The target is the lactate/malate dehydrogenase N-terminal domain-containing protein from Plasmodium falciparum.

Target sequence: MTSVKHPKISVLGAGDIGCALAHMICEKNLGDVVLHDFRKDLPKGRALDILHTRPLNRSRINILGTNEITDIKDSLVVVVTIEVSEREFAEFDEEDLEKQVYTSNVKLLKEVAKSLKKHCPQAFVVVTTSPVDCMAKVLQEHANIPPHKICGMAGVLHSARLRHNLAEKLRVQNNK

Starting minibinder sequence: MSLTVEQFAELARRIKEEGEWRLTSEEDENGLLIFRISTPSATYEFNRGELFMFLVEESDDPEIFRTFLRKVS

Computed backbone of the complex, before any changes:
């Protein structure tokens, strides 16, 4: 049986949204976090930053930053924050921007669905990729997730606390 | 269906302003769990993703969050 004393919670995407979520889960000791991204060194660096914000006398390490999708295996919860990259977005035609963003996000989530089906078929899945209801349906259908084990959460930024934390990180990181 | 940004933020603010809330659940006629946040003045329904986020943000007791996870797993 899966233990929920230290639930395994995987966050797909180590961008600002994924890191804000991983930070809060880790800080409140809500579970053991796997922060995944394919960009080399990014999830490891973000996980180290999160650990450095905690008192040094904490004895339990509860976050793993990884490039290996297999590290999400048997997660109790998977939070999907993956979206079209800033580099891809910059290459889109402004005339059809919304359609191109939608199409790119669908492609990304179809690949996520394959990984979920293979590694986490029992997980409760939360989708934050816009439009969240549509993207949740894409994942549900392609990964055969029971309807009660998947849902969208429009805007991880909707929480006042998560919104505040993200805004602070963006100001620090983007001040030139 | 999912709440908008503004709807979720407003409900979360109302619940926080009351200072007392509890998580409850019950099965519907098909055996699916329906979750509610109850305050002294009102009862609020969230979908499971909204509840996940609310509990991550607002719970000071990890056991409340873990109880929710036991029920959805």

All structures and effects described here are computed, not measured in experiments.

In the starting design, binder Val56 rests against target Met24, Ile25 and Leu30, and Glu57 meets Met24 and hydrogen-bonds to Ser159. Both make backbone hydrogen bonds to target Lys28, which Glu58 only grazes. What is the predicted effect on binding of mutating Val56 to Asn, Glu57 to Arg and Glu58 to Asp?

Result: Strongly negative. No reliable bound structure emerges. Polar Asn probably suits the hydrophobic patch poorly, though the charge reversal beside it could also matter.

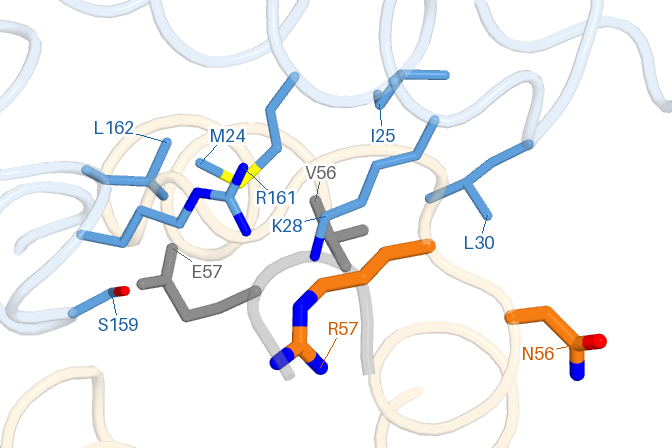
Val56 to Asn and Glu57 to Arg, overlaid on the earlier pose near target Met24, Ile25 and Lys28, with old side chains gray, new ones orange and target residues blue. These views use one predicted model apiece and draw its polar contacts as dashes; a bond that most other predictions lack is treated as absent in the text.

In the binder's first helix, Val5 and Phe8 lie against target His158, and Phe8 also meets Met153. Is mutating Val5 to Glu and Phe8 to Leu deleterious to predicted binding?

Result: Yes, severely. The variant cannot be placed with confidence. Added charge or the lost aromatic ring may be responsible.

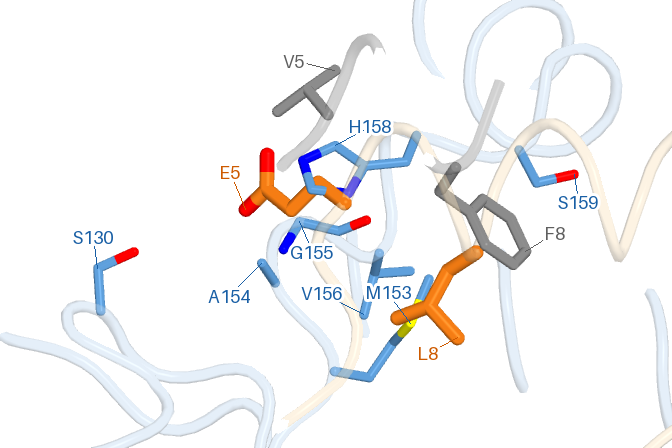
Val5 to Glu and Phe8 to Leu, overlaid on the earlier pose near target Met153 and His158.

Binder Gly49 skims target Cys151, Gly152 and Met153, Glu50 leans on Met153, and Phe65, in the third helix, covers Ile9 and Leu30. Does mutating Gly49 to Trp, Glu50 to Ala and Phe65 to Tyr improve or worsen predicted binding?

Result: It worsens it greatly, leaving no dependable pose. Trp may not fit where glycine sat, and the Tyr hydroxyl may be unwelcome among hydrophobic side chains.

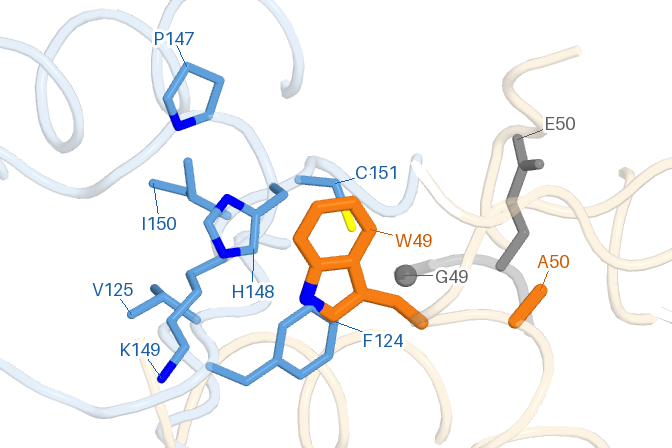
Gly49 to Trp and Glu50 to Ala, overlaid on the earlier pose near target Phe124, His148 and Cys151.

Binder Leu69, in the third helix, nestles against target Pro7, Leu76 and Val77, while Met1 brushes Asp133 and Glu58 brushes Lys28. If Met1 were mutated to Ile, Glu58 to Asp and Leu69 to Ala, would predicted binding suffer?

Result: Yes, badly. The complex becomes uncertain. Leu69 is the likeliest cause, since Ala would leave much of its hydrophobic site unfilled.

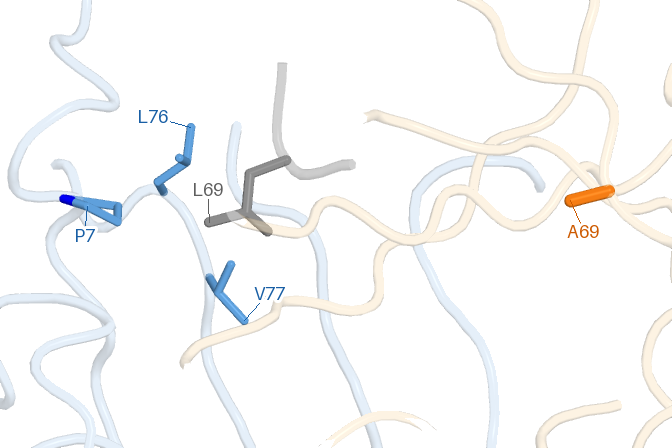
Leu69 to Ala, overlaid on the earlier pose beside target Pro7, Leu76 and Val77.

Binder Phe8 contacts target Met153 and His158, Leu32 on the second strand contacts His148, and Phe65 contacts Ile9 and Leu30. What is the predicted effect of mutating Phe8 to Val, Leu32 to Val and Phe65 to Thr?

Result: Strongly negative. Val32 keeps His148, but Val8 has no stable contact and Thr65 reaches only Leu30. The binder shifts, pulling its Val5 off target His158 and its Phe52 off Val79 and Val126. Losing the aromatic rings plausibly unseats it.

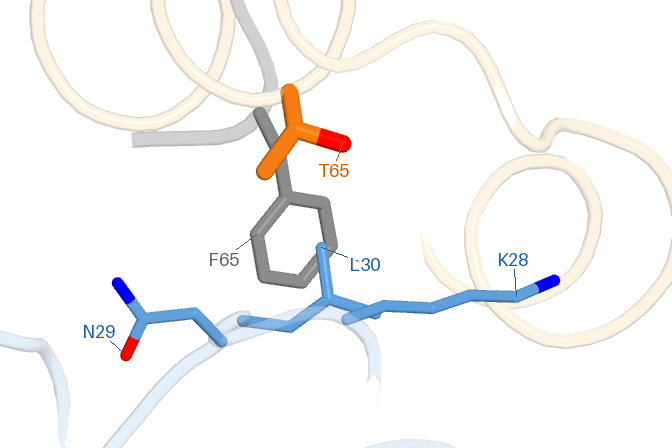
Phe65 to Thr near target Lys28, Asn29 and Leu30, with the old binder overlaid on the new pose.

Binder Met53, in the second helix, sits among target Leu21, Met153, Val156 and Leu162. Ser2 lightly touches Asp133 and Gly152, and Glu58 grazes Lys28. Is mutating Ser2 to His, Met53 to Gln and Glu58 to Asp deleterious to predicted binding?

Result: Yes, severely. No trustworthy pose is found, so contacts cannot show which mutation is responsible. The starting sequence remains the working design.

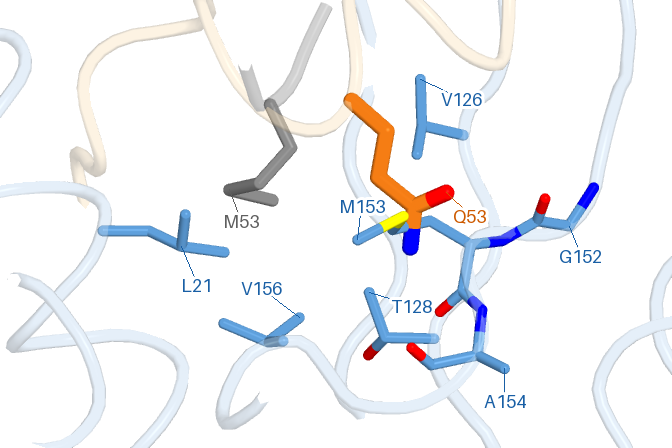
Met53 to Gln, overlaid on the earlier pose near target Leu21, Met153 and Val156.

Binder Arg48, in the second helix, lies against target Phe124 and His148 and hydrogen-bonds to the His148 backbone. Met53 meets Leu21, Met153, Val156 and Leu162, and Ser73 brushes Leu76 and Lys149. Does mutating Arg48 to Ala, Met53 to Gln and Ser73 to Ala improve or worsen predicted binding?

Result: It improves it, and all three mutations enter the working design. In a shifted pose, Ala48 meets target Cys151, Gln53 meets Met153 and Leu157, and Ala73 grazes Lys149. Binder Leu33 gains His148, while Val5 leaves His158 and Glu57 leaves Ser159. Removing the long Arg may let the binder settle differently, though no mutation is isolated. Gln53 also appeared in the previous step, so its effect seems to depend on its company.

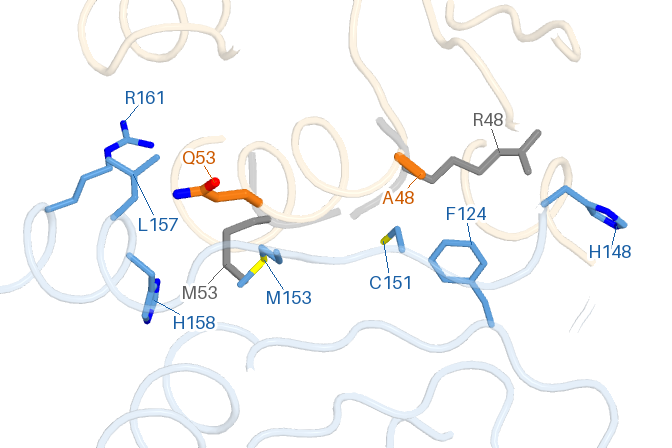
Met53 to Gln and Arg48 to Ala, with target Phe124, His148, Cys151, Met153 and Leu157.

Binder Val5 now only skims target Arg161, and Glu20, in a loop, has no lasting target contact. If Val5 were mutated to Pro and Glu20 to Arg, would predicted binding suffer?

Result: No, it would hold about steady. Neither new residue engages the target, which probably explains the tolerance, although binder Glu57 picks up target Leu157. The working design is unchanged.

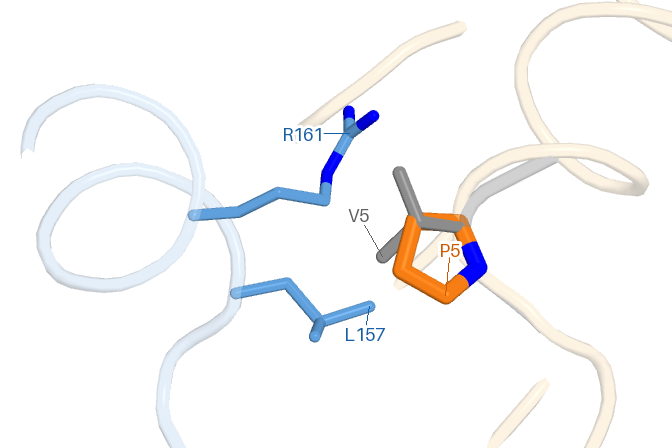
Val5 to Pro, with target Leu157 and Arg161.

Binder Gln53 rests on target Met153 and Leu157, Val56 rests on Met24 and Ile25, and Ala73 grazes Lys149. What is the predicted effect of mutating Gln53 to Val, Val56 to Lys and Ala73 to Val?

Result: Strongly negative, with no credible pose. Lys56 would bring charge to a hydrophobic patch near the target's own Lys28, and the shorter Val53 may contribute too.

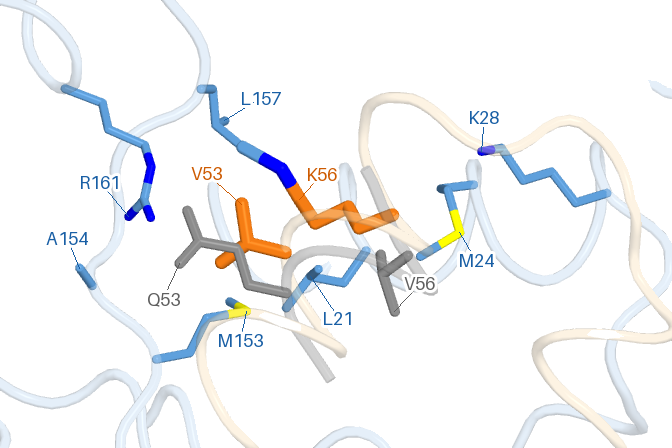
Val56 to Lys and Gln53 to Val, with target Met24, Lys28, Met153 and Leu157.

Binder Val56 sits against target Met24 and Ile25, and Asp60, in the following loop, forms a salt bridge with Lys28. Is mutating Val56 to Ala and Asp60 to Glu deleterious to predicted binding?

Result: Yes, severely. Ala56 only brushes Met24 and Lys28, and Glu60 loses the salt bridge despite keeping its charge. The pose moves, separating binder Phe52 from target Val77 and binder Arg66 from Val4 and Lys5. Alongside the Asn and Lys variants, this suggests that position 56 needs both hydrophobicity and some bulk.

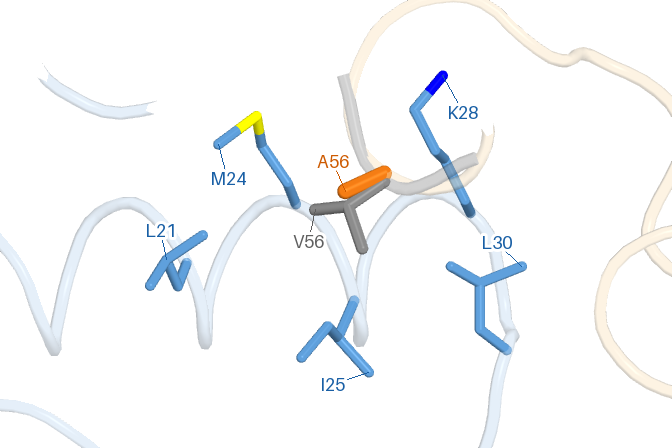
Val56 to Ala, with target Met24, Ile25 and Lys28.

Binder Met1 has no stable target contact, and Leu32 now lies against target Pro147. Does mutating Met1 to Gly and Leu32 to Phe improve or worsen predicted binding?

Result: It improves it, and both mutations join the working design. Phe32 keeps Pro147 and extends to Gln140, while Gly1 stays unengaged. Binder Gln53 gains a hydrogen bond to the target's Gly155 backbone, and Arg66 loses its bond to Lys5. The broader ring is the likely contributor, although it is not tested alone.

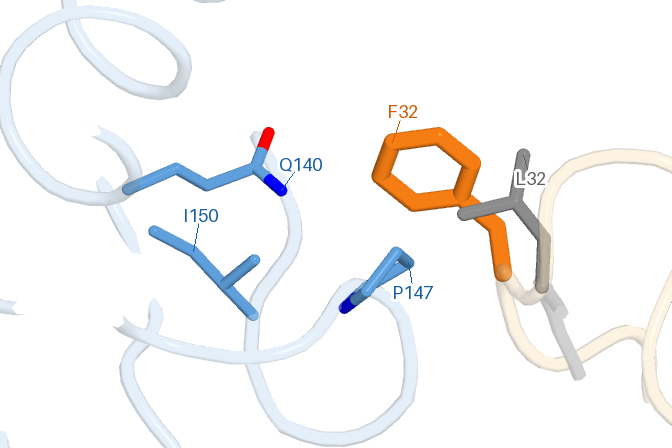
Leu32 to Phe, with target Gln140, Pro147 and Ile150.

Binder Asn30 grazes target Pro147, Phe65 covers Ile9 and Leu30, and Arg70 leans on Val4. If Asn30 were mutated to Val, Phe65 to Leu and Arg70 to Ile, would predicted binding suffer?

Result: Yes, badly. Val30 and Ile70 keep their predecessors' contacts, but Leu65 misses Ile9. Binder Ala73 gains a backbone hydrogen bond to target Lys149, yet Gln53 loses Gly155, Val56 loses Ile25 and Arg66 loses Val4. Together with the Tyr and Thr variants, this hints that position 65 prefers a large ring with no polar group.

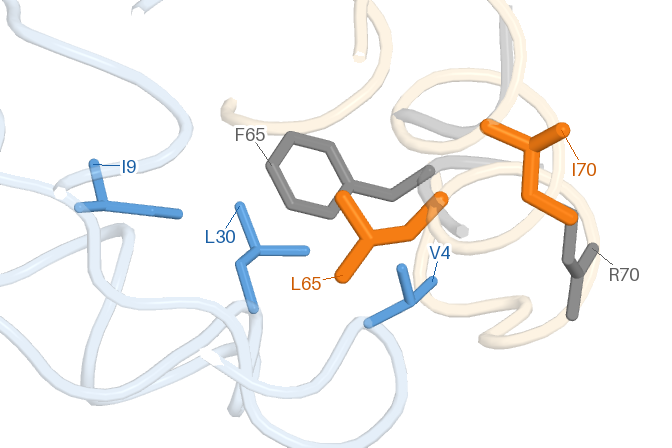
Phe65 to Leu and Arg70 to Ile, with target Val4, Ile9 and Leu30.

Binder Glu26, on the first strand, makes no steady contact, and Glu58 just brushes target Lys28. What is the predicted effect of mutating Glu26 to Thr and Glu58 to Asp?

Result: Neutral, and neither is kept. Thr26 stays unengaged and Asp58 still brushes Lys28, though binder Arg66 slips off target Val4. This suggests that the earlier losses involving Asp58 came from its companion mutations.

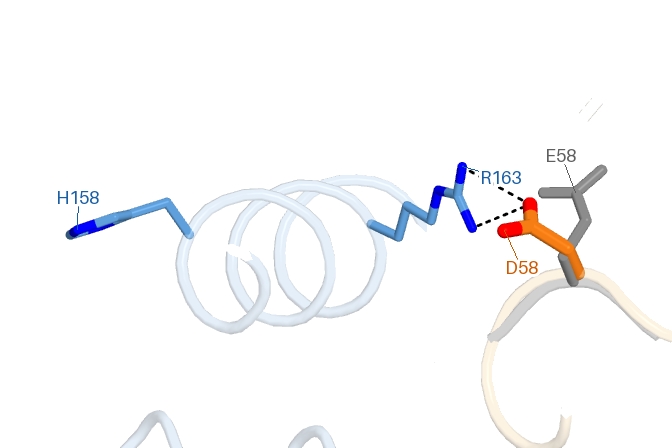
Glu58 to Asp, with target His158 and Arg163.

Neither binder Ser2, near the chain's start, nor Glu45, on the third strand, consistently touches the target. Is mutating Ser2 to Tyr and Glu45 to Ile deleterious to predicted binding?

Result: No, it is about neutral. Both new side chains stay clear, so their hydrophobic surface presumably has nothing to offer the interface. The working design stands.

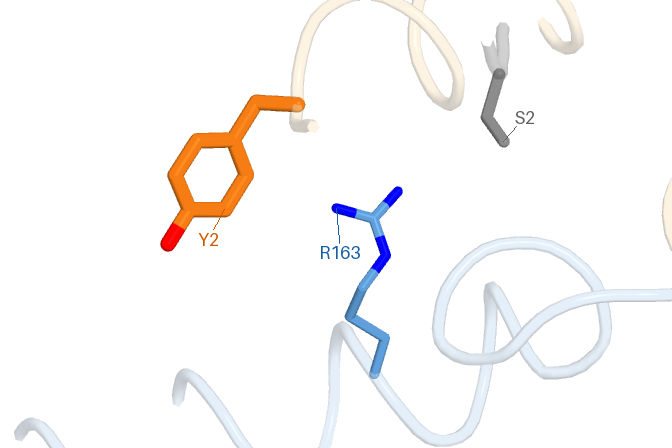
Ser2 to Tyr near target Arg163, with the old binder overlaid on the new pose.

Binder Val5 now has no stable target contact, and Asn30 skims target Pro147. Does mutating Val5 to Pro and Asn30 to Asp improve or worsen predicted binding?

Result: Neither; it looks neutral, and the mutations are not kept. Pro5 makes no lasting contact and Asp30 still skims Pro147. Binder Gln53 loses its hydrogen bond to target Gly155, so that bond appears dispensable.

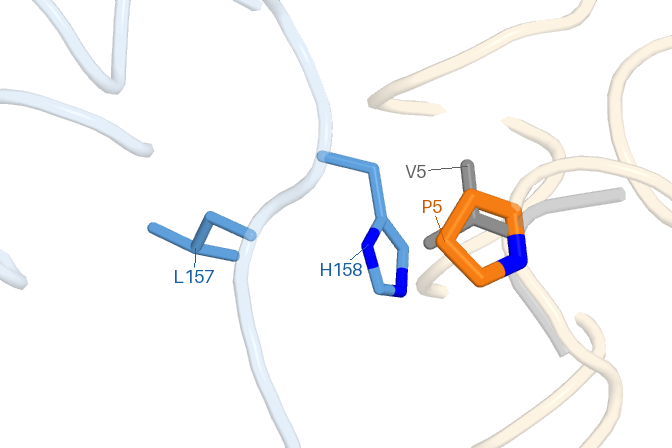
Val5 to Pro, with target Leu157 and His158.

The best design overall carries Met1 to Gly, Leu32 to Phe, Arg48 to Ala, Met53 to Gln and Ser73 to Ala. It is predicted to bind far better than the start, with a confidently modelled interface.

Final sequence: GSLTVEQFAELARRIKEEGEWRLTSEEDENGFLIFRISTPSATYEFNAGELFQFLVEESDDPEIFRTFLRKVA

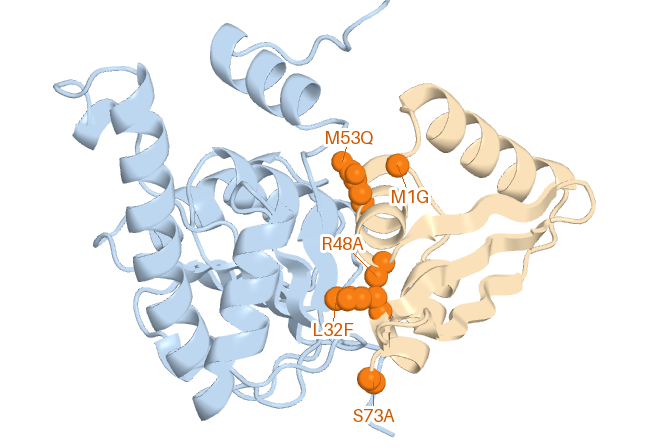
The whole final complex, with the target pale blue, the binder pale orange and side chains that differ from the start as orange spheres.

For this target, the predictions favor a hydrophobic contact surface on the binder's second and third helices. Binder Phe52, never mutated, covers target Val77, Val79, Val126 and Met153. Val56 fits Met24 and Ile25, Phe65 spans Ile9 and Leu30, Leu69 meets Val4 and Pro7, and Phe68 and Val72 lie against Phe124.

Around this core, the favored binder has a small residue at 48 against target Cys151, Gln at 53 beside Met153, and an aromatic ring at 32 over Gln140 and Pro147. Backbone hydrogen bonds link binder Gly31, Ser59 and Val72 to target His148, Lys28 and Lys149, respectively.

The predictions disfavor variants with polar, charged or smaller residues at binder position 56, Tyr, Thr or Leu at 65, Trp at 49, Glu at 60 or Ala at 69, although each was tested only alongside other mutations. In the improved designs, binder positions 2, 5, 20, 26, 45 and 58 tolerate the changes tried but offer no predicted gain.